Student: An arginine on one of the target's helices faces both acidic and basic side chains of a 76-residue minibinder. The target is a DUF6285 domain-containing protein from Pseudomonadota.

Target sequence: MKSEPSIEELLQAVIEFIENSVIPKLEGHDKFHAHVAKNTLGIVLREIMLLRDYDEKEVARLKNILSKDDNIKELNKLLSEKIRNGEININDDSLKDHLIRTTMAKLSIDQPHYSGYLKGKEDNYPNDSES

Starting binder: MKTAREIIRERYGGSPDPLFDNLIAVAERMPEEKAAELIEKARAAYEGLPFAKSPIYSRRPQLGLKLAFLEELLNS

Tutor: That is the target's Arg84, which meets the binder's helix 2. The binder's helix 4 and the loop before it cover a surface that includes the target's Ile100, Thr103 and Asp110. All structures and binding effects here are computed predictions, not experimental findings.

Student: The binder's Pro18 rests on the target's Asn76, and its Glu71 grazes Tyr125. Would Pro18Ile + Glu71Pro be preferred over the parent sequence, meaning the best design so far?

Tutor: No, neither is predicted to bind better. Ile18 reaches the target's Lys73 as well as Asn76, but Pro71 makes no steady contact and some packing elsewhere disappears. Gains and losses may cancel.

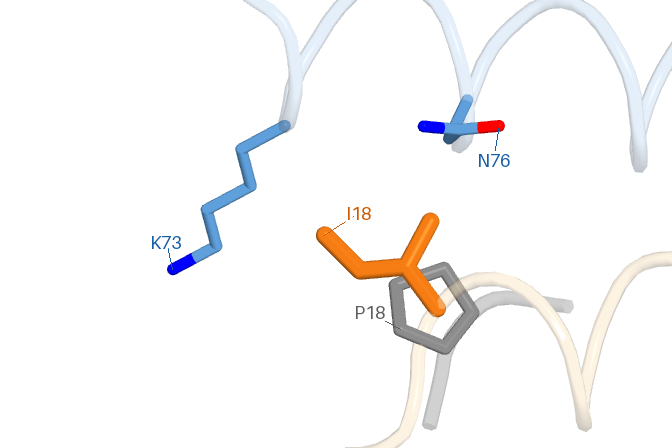
Pro18Ile beside the target's Lys73 and Asn76, with the old side chain gray, the new one orange and target residues blue. Each close-up shows one of several predicted models, with close polar atoms joined by dashes; the description keeps to bonds found in a majority of the models.

Student: The binder's Asp17 has no steady partner, and Glu71 only brushes Tyr125. Does Asp17Met + Glu71Leu hold the target more tightly?

Tutor: Seemingly not; its modelled grip stays similar. Met17 lies against the target's Lys106, while Leu71 finds no lasting contact. Both positions look peripheral.

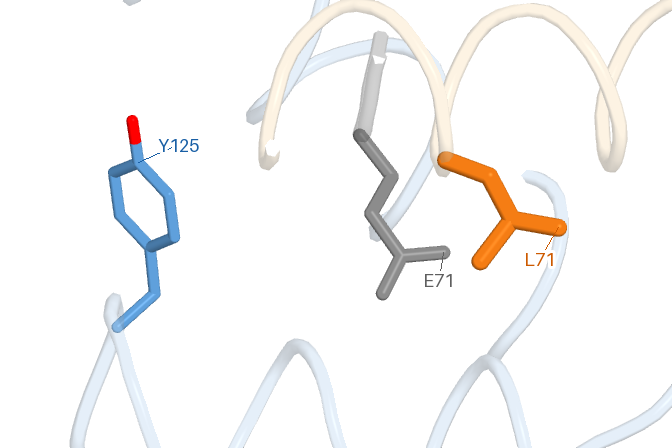
Glu71Leu with the target's Tyr125.

Student: The binder's Arg43 has no steady contact, whereas Leu74 packs against the target's Ile100 and Tyr125. If built, would Arg43Leu + Leu74Arg beat the parent sequence?

Tutor: Probably not; they are predicted to be even. Leu43 stays out of the interface, and Arg74 merely skims Ile100, Gly116 and Gly120. The binder's Leu73 now meets Lys96, perhaps compensating.

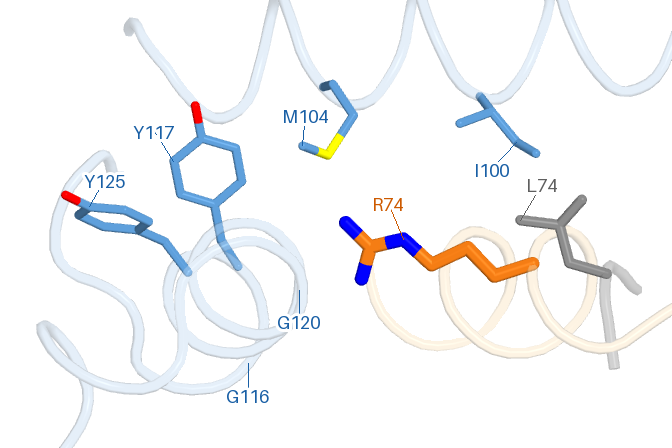
Leu74Arg near the target's Ile100, Gly116, Gly120 and Tyr125.

Student: The binder's Leu63 touches the target's Lys106 and Asp110, and Gly64 lightly brushes Leu107 and Tyr114. Would Leu63Tyr + Gly64Pro be preferred?

Tutor: No, the prediction favors neither. Tyr63 keeps only Asp110, and Pro64 has no steady partner. The binder's Phe51 gains Gln111 as Leu49 leaves Tyr114, which looks like an even trade.

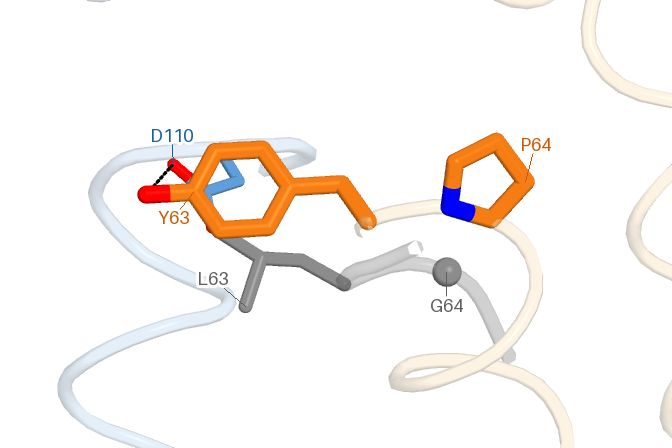
Leu63Tyr + Gly64Pro near the target's Asp110, with the old binder laid onto the new pose.

Student: The binder's Arg9 sits near the like-charged Arg84, and Leu70 contacts the target's Leu99, Ile100 and Thr103. Does Arg9Gln + Leu70Tyr grip more tightly?

Tutor: Apparently not; the computed grip is similar. Gln9 removes the like-charge pairing. Tyr70 packs against Thr103, Met104, Leu107, Tyr117 and Gly120, and hydrogen-bonds to the backbone of Tyr117 and Lys121. Giving up Leu99 and Ile100 may offset that.

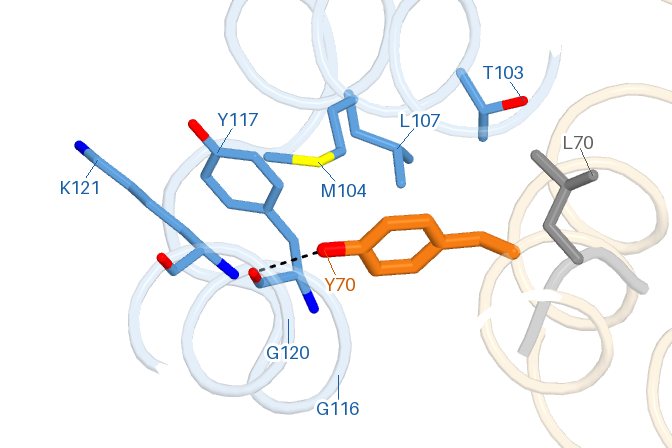
Leu70Tyr among the target's Thr103, Met104, Leu107, Tyr117, Gly120 and Lys121.

Student: The binder's Leu19 lies on the target's Thr102, Thr103 and Lys106, and Leu23 on Leu99. Would Leu19Phe + Leu23Arg, once made, outdo the parent sequence?

Tutor: Probably not; expect a tie. Phe19 keeps the same partners. Arg23 still packs against Leu99, while hydrogen-bonding to its backbone and to both threonines. Polar groups shed water to make such bonds, so the net gain may be negligible.

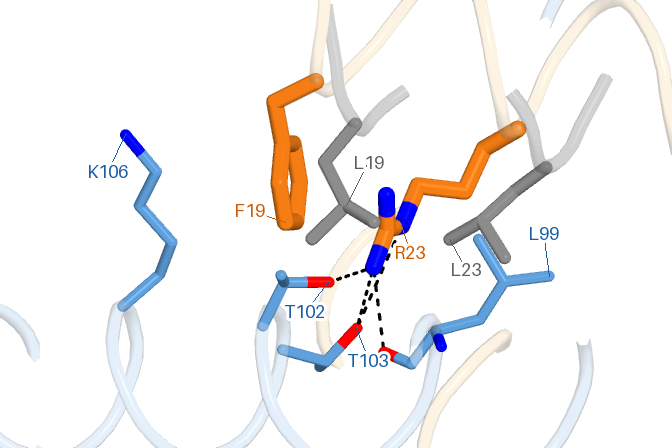
Leu19Phe + Leu23Arg against the target's Leu99, Thr102, Thr103 and Lys106.

Student: The binder's Asp21 hydrogen-bonds to the target's Ser80 and forms a salt bridge with Arg84. Arg29 lies across Ile83, Arg84 and Ile90. Would Asp21Leu + Arg29Asn be the preferred variant?

Tutor: No, predicted binding is about equal. Leu21 loses the bridge and hardly reaches Ser80. Asn29 keeps Ile90 and hydrogen-bonds to the backbone of Ile83 and Arg84, possibly making up the difference.

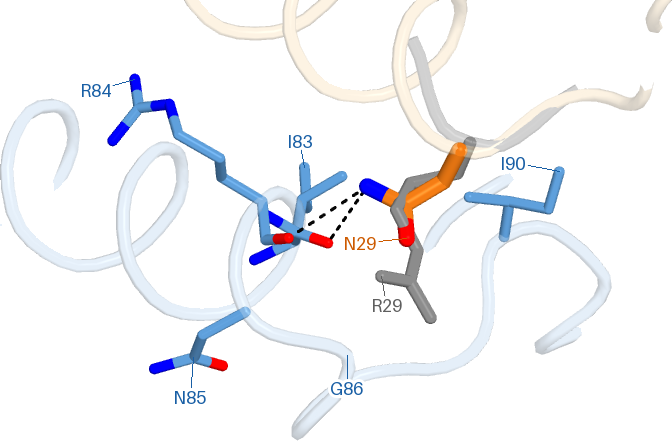
Arg29Asn beside the target's Ile83, Arg84 and Ile90.

Student: The binder's Gly64 grazes Leu107 and Tyr114, and Leu74 sits against Ile100 and Tyr125. Does Gly64Arg + Leu74Thr hold on more firmly?

Tutor: Seemingly not; the predicted hold hardly changes. Arg64 hydrogen-bonds to the target's Gln111 and rests on Tyr114. Thr74 keeps Ile100 and hydrogen-bonds to Tyr125. The binder's Leu49 loses Tyr114, so this may just exchange contacts.

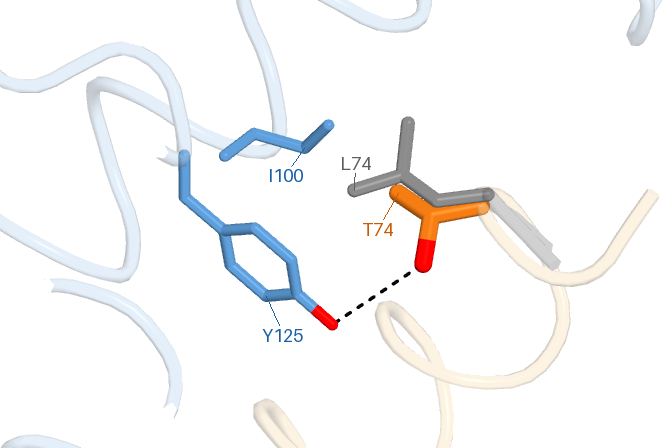
Leu74Thr with the target's Ile100 and Tyr125.

Student: The binder's Tyr57 packs against the target's Val36 and Asn39, hydrogen-bonding to the former's backbone and to the latter. Gly64 makes only glancing contact. Assuming Tyr57Ser + Gly64Ser were built, would it win?

Tutor: Probably not; they come out level in the prediction. Neither serine steadily touches the target, suggesting that the tyrosine's contacts contribute little here.

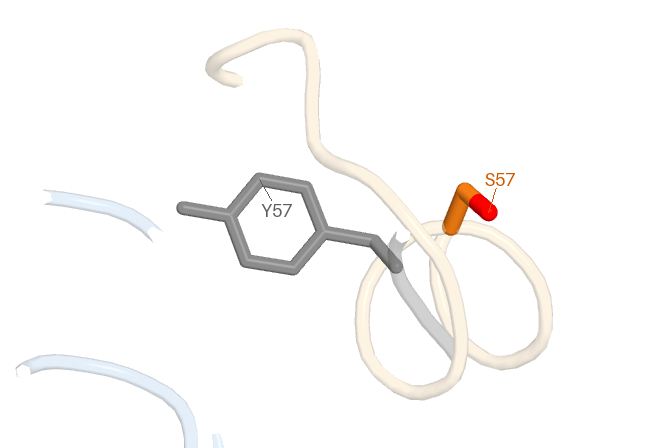
Tyr57Ser, with the old binder laid onto the new pose and no target residue close enough to draw.

Student: The binder's Asp21 engages Ser80 and Arg84, and Arg29 covers Ile83, Arg84 and Ile90. Would Asp21Glu + Arg29Lys be preferred?

Tutor: Yes, it is predicted to bind better and becomes the parent sequence. Glu21 gives up Ser80 but keeps the salt bridge and packs along Arg84. Lys29 retains both isoleucines and hydrogen-bonds to Arg84's backbone. Elsewhere, the binder's Lys66 gains Thr103 and Leu107. A closer fit around Arg84 may help, though neither mutation can take sole credit.

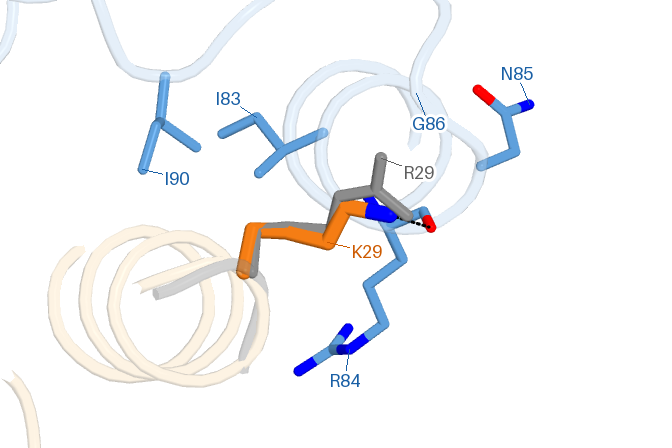
Arg29Lys beside the target's Ile83, Arg84 and Ile90.

Student: Now the binder's Glu21 pairs with Arg84, while Glu71 has no steady contact. Does Glu21Thr + Glu71Lys hold more tightly?

Tutor: Seemingly not; its modelled grip loosens greatly. Thr21 scarcely reaches Ser80 or Arg84, Lys71 just brushes Tyr125, and the binder's Asn22 rearranges its hydrogen bonds. Losing the salt bridge plausibly hurts. Yet Leu21 was tolerated alongside Asn29, so the cost may depend on neighbors, or on the charge reversal at 71.

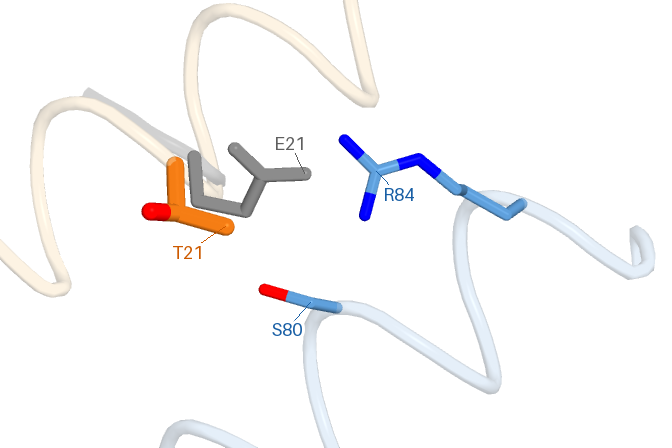
Glu21Thr near the target's Ser80 and Arg84.

Student: The binder's Pro18 touches Asn76, and Ala25 nestles against Ser80, Ile83 and Arg84. If made, would Pro18Val + Ala25Glu beat the parent sequence?

Tutor: Probably not; it is predicted to fall far short. Val18 keeps Asn76. Glu25 keeps alanine's partners and forms a salt bridge with Arg84, but Glu21 loses its own, and Asn22's hydrogen bonds shift. Since isoleucine was tolerated at 18, crowding or competition from Glu25 is the likelier cause.

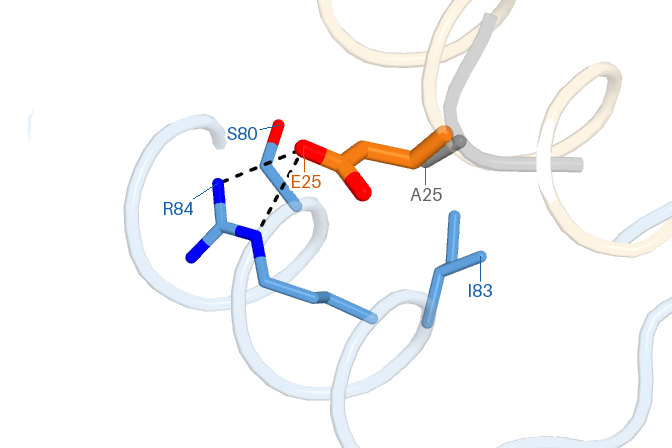
Ala25Glu against the target's Ser80, Ile83 and Arg84.

Student: In the parent sequence, Ile56 touches the target's Thr40. Lys66 lies on Thr103 and Leu107 and forms a salt bridge with Asp110. Would Ile56Leu + Lys66Ala be preferred?

Tutor: Yes, its predicted binding is better, and both mutations carry forward. Leu56 packs against Val36, Ala66 only skims Thr103, and the binder's Phe20 gains Lys106. Removing a long, positive side chain near that target lysine might ease the fit, but the contacts don't clearly explain the gain.

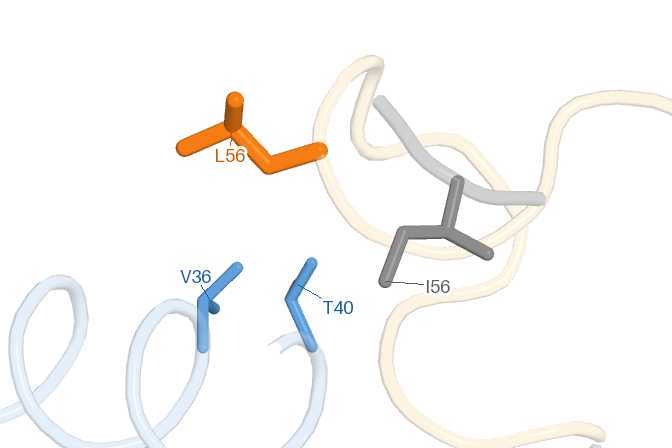
Ile56Leu near the target's Val36 and Thr40, with the old binder laid onto the new pose.

Student: The binder's Lys29 now hydrogen-bonds to Arg84's backbone and packs against Arg84 and Ile90, while Tyr57 rests on Ile43. Does Lys29Arg + Tyr57Arg grip more tightly?

Tutor: Seemingly yes, by prediction, so this becomes the parent sequence. Arg29 again spans Ile83, Arg84 and Ile90. Arg57 forms salt bridges with the target's Glu47 and Asp110, and the backbone of the binder's Ser58 hydrogen-bonds to Gln111. A positive charge plausibly suits that acidic pair, though the two mutations come together.

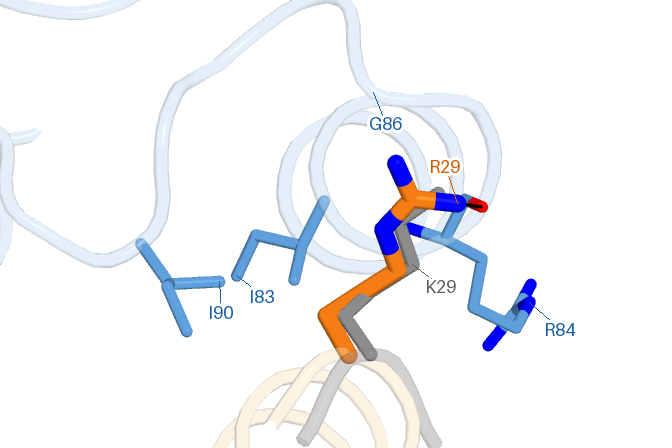
Lys29Arg beside the target's Ile83, Arg84 and Ile90.

Student: The binder's Glu21 bridges to Arg84, and Arg57 to Glu47 and Asp110. Assuming Glu21Asp + Arg57Tyr were built, would it come out ahead?

Tutor: Probably not; the two are expected to be even. Asp21 keeps the bridge and regains Ser80, while Tyr57 returns to Ile43. Either the mutations offset each other or these alternatives are roughly equivalent, so Arg57 doesn't look essential.

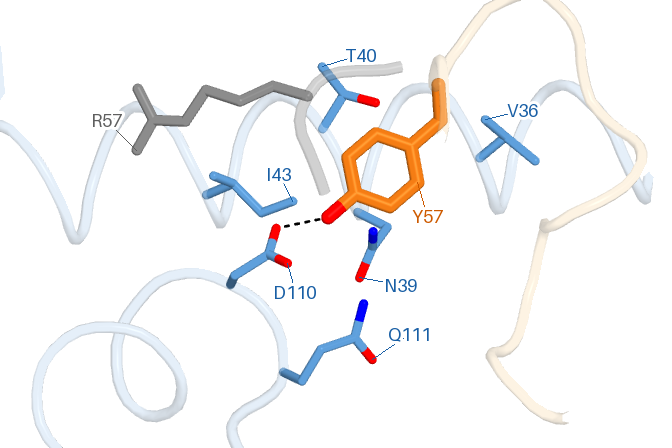
Arg57Tyr near the target's Ile43, Asp110 and Gln111, with the old binder laid onto the new pose.

Student: The binder's Leu49 packs against Gln111 and Tyr114, and Arg57 pairs with Glu47 and Asp110. Would Leu49Asp + Arg57Tyr be preferred?

Tutor: No, the parent sequence is predicted to bind better. The pose shifts: Asp49 touches Tyr114 and hydrogen-bonds to Ser115, while Tyr57 hydrogen-bonds to Gln111 through its backbone. Tyr57 was tolerated alongside Asp21, so suspicion falls on the acid at 49, which may suit this surface poorly, particularly without Arg57.

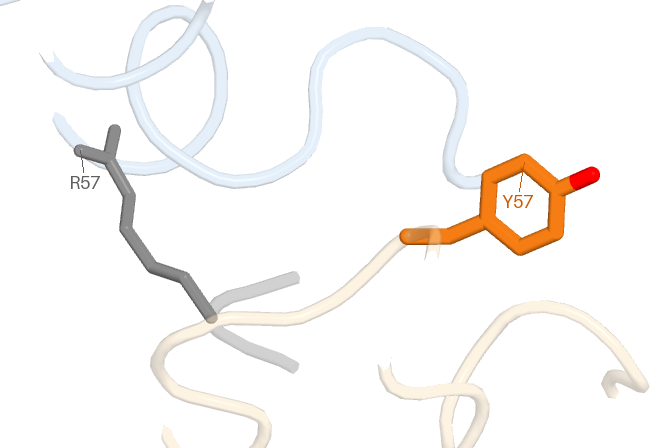
Arg57Tyr, with the old binder laid onto the new pose and no target residue close enough to draw.

Student: Which design is best overall?

Tutor: The one carrying Asp21Glu + Ile56Leu + Tyr57Arg + Lys66Ala, with position 29 back at arginine. It is predicted to bind far better than the start, with a confidently modelled interface.

Final binder: MKTAREIIRERYGGSPDPLFENLIAVAERMPEEKAAELIEKARAAYEGLPFAKSPLRSRRPQLGLALAFLEELLNS

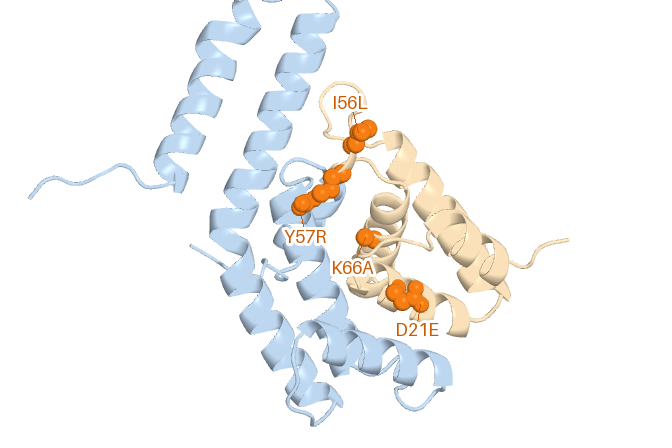
The final complex, with the target pale blue, the binder pale orange and side chains that differ from the start as orange spheres.

Student: What does this target want from a binder?

Tutor: On the binder's helix 2, the predictions favor an acid at 21 for the target's Arg84, a small residue at 25, and arginine or lysine at 29 over Ile90. Asn22 hydrogen-bonds to Asn76 and Ser80, and Val26 covers Ile83 and Ile90, though neither was varied.

Binder leucines at 19, 23, 67, 70 and 74 cover the target's surface from Leu99 to Leu107, plus Tyr114 and Tyr125. Several tolerate aromatic or polar replacements without predicted gain. The models also favor Leu56 together with Ala66, leucine at 49 against Tyr114, and Arg57 toward Glu47 and Asp110, although tyrosine does as well there alongside Asp21.

They disfavor a second acid at 25, threonine at 21 with lysine at 71, and aspartate at 49 with tyrosine at 57. Each warning comes from paired mutations, so the blame on any single residue remains an inference.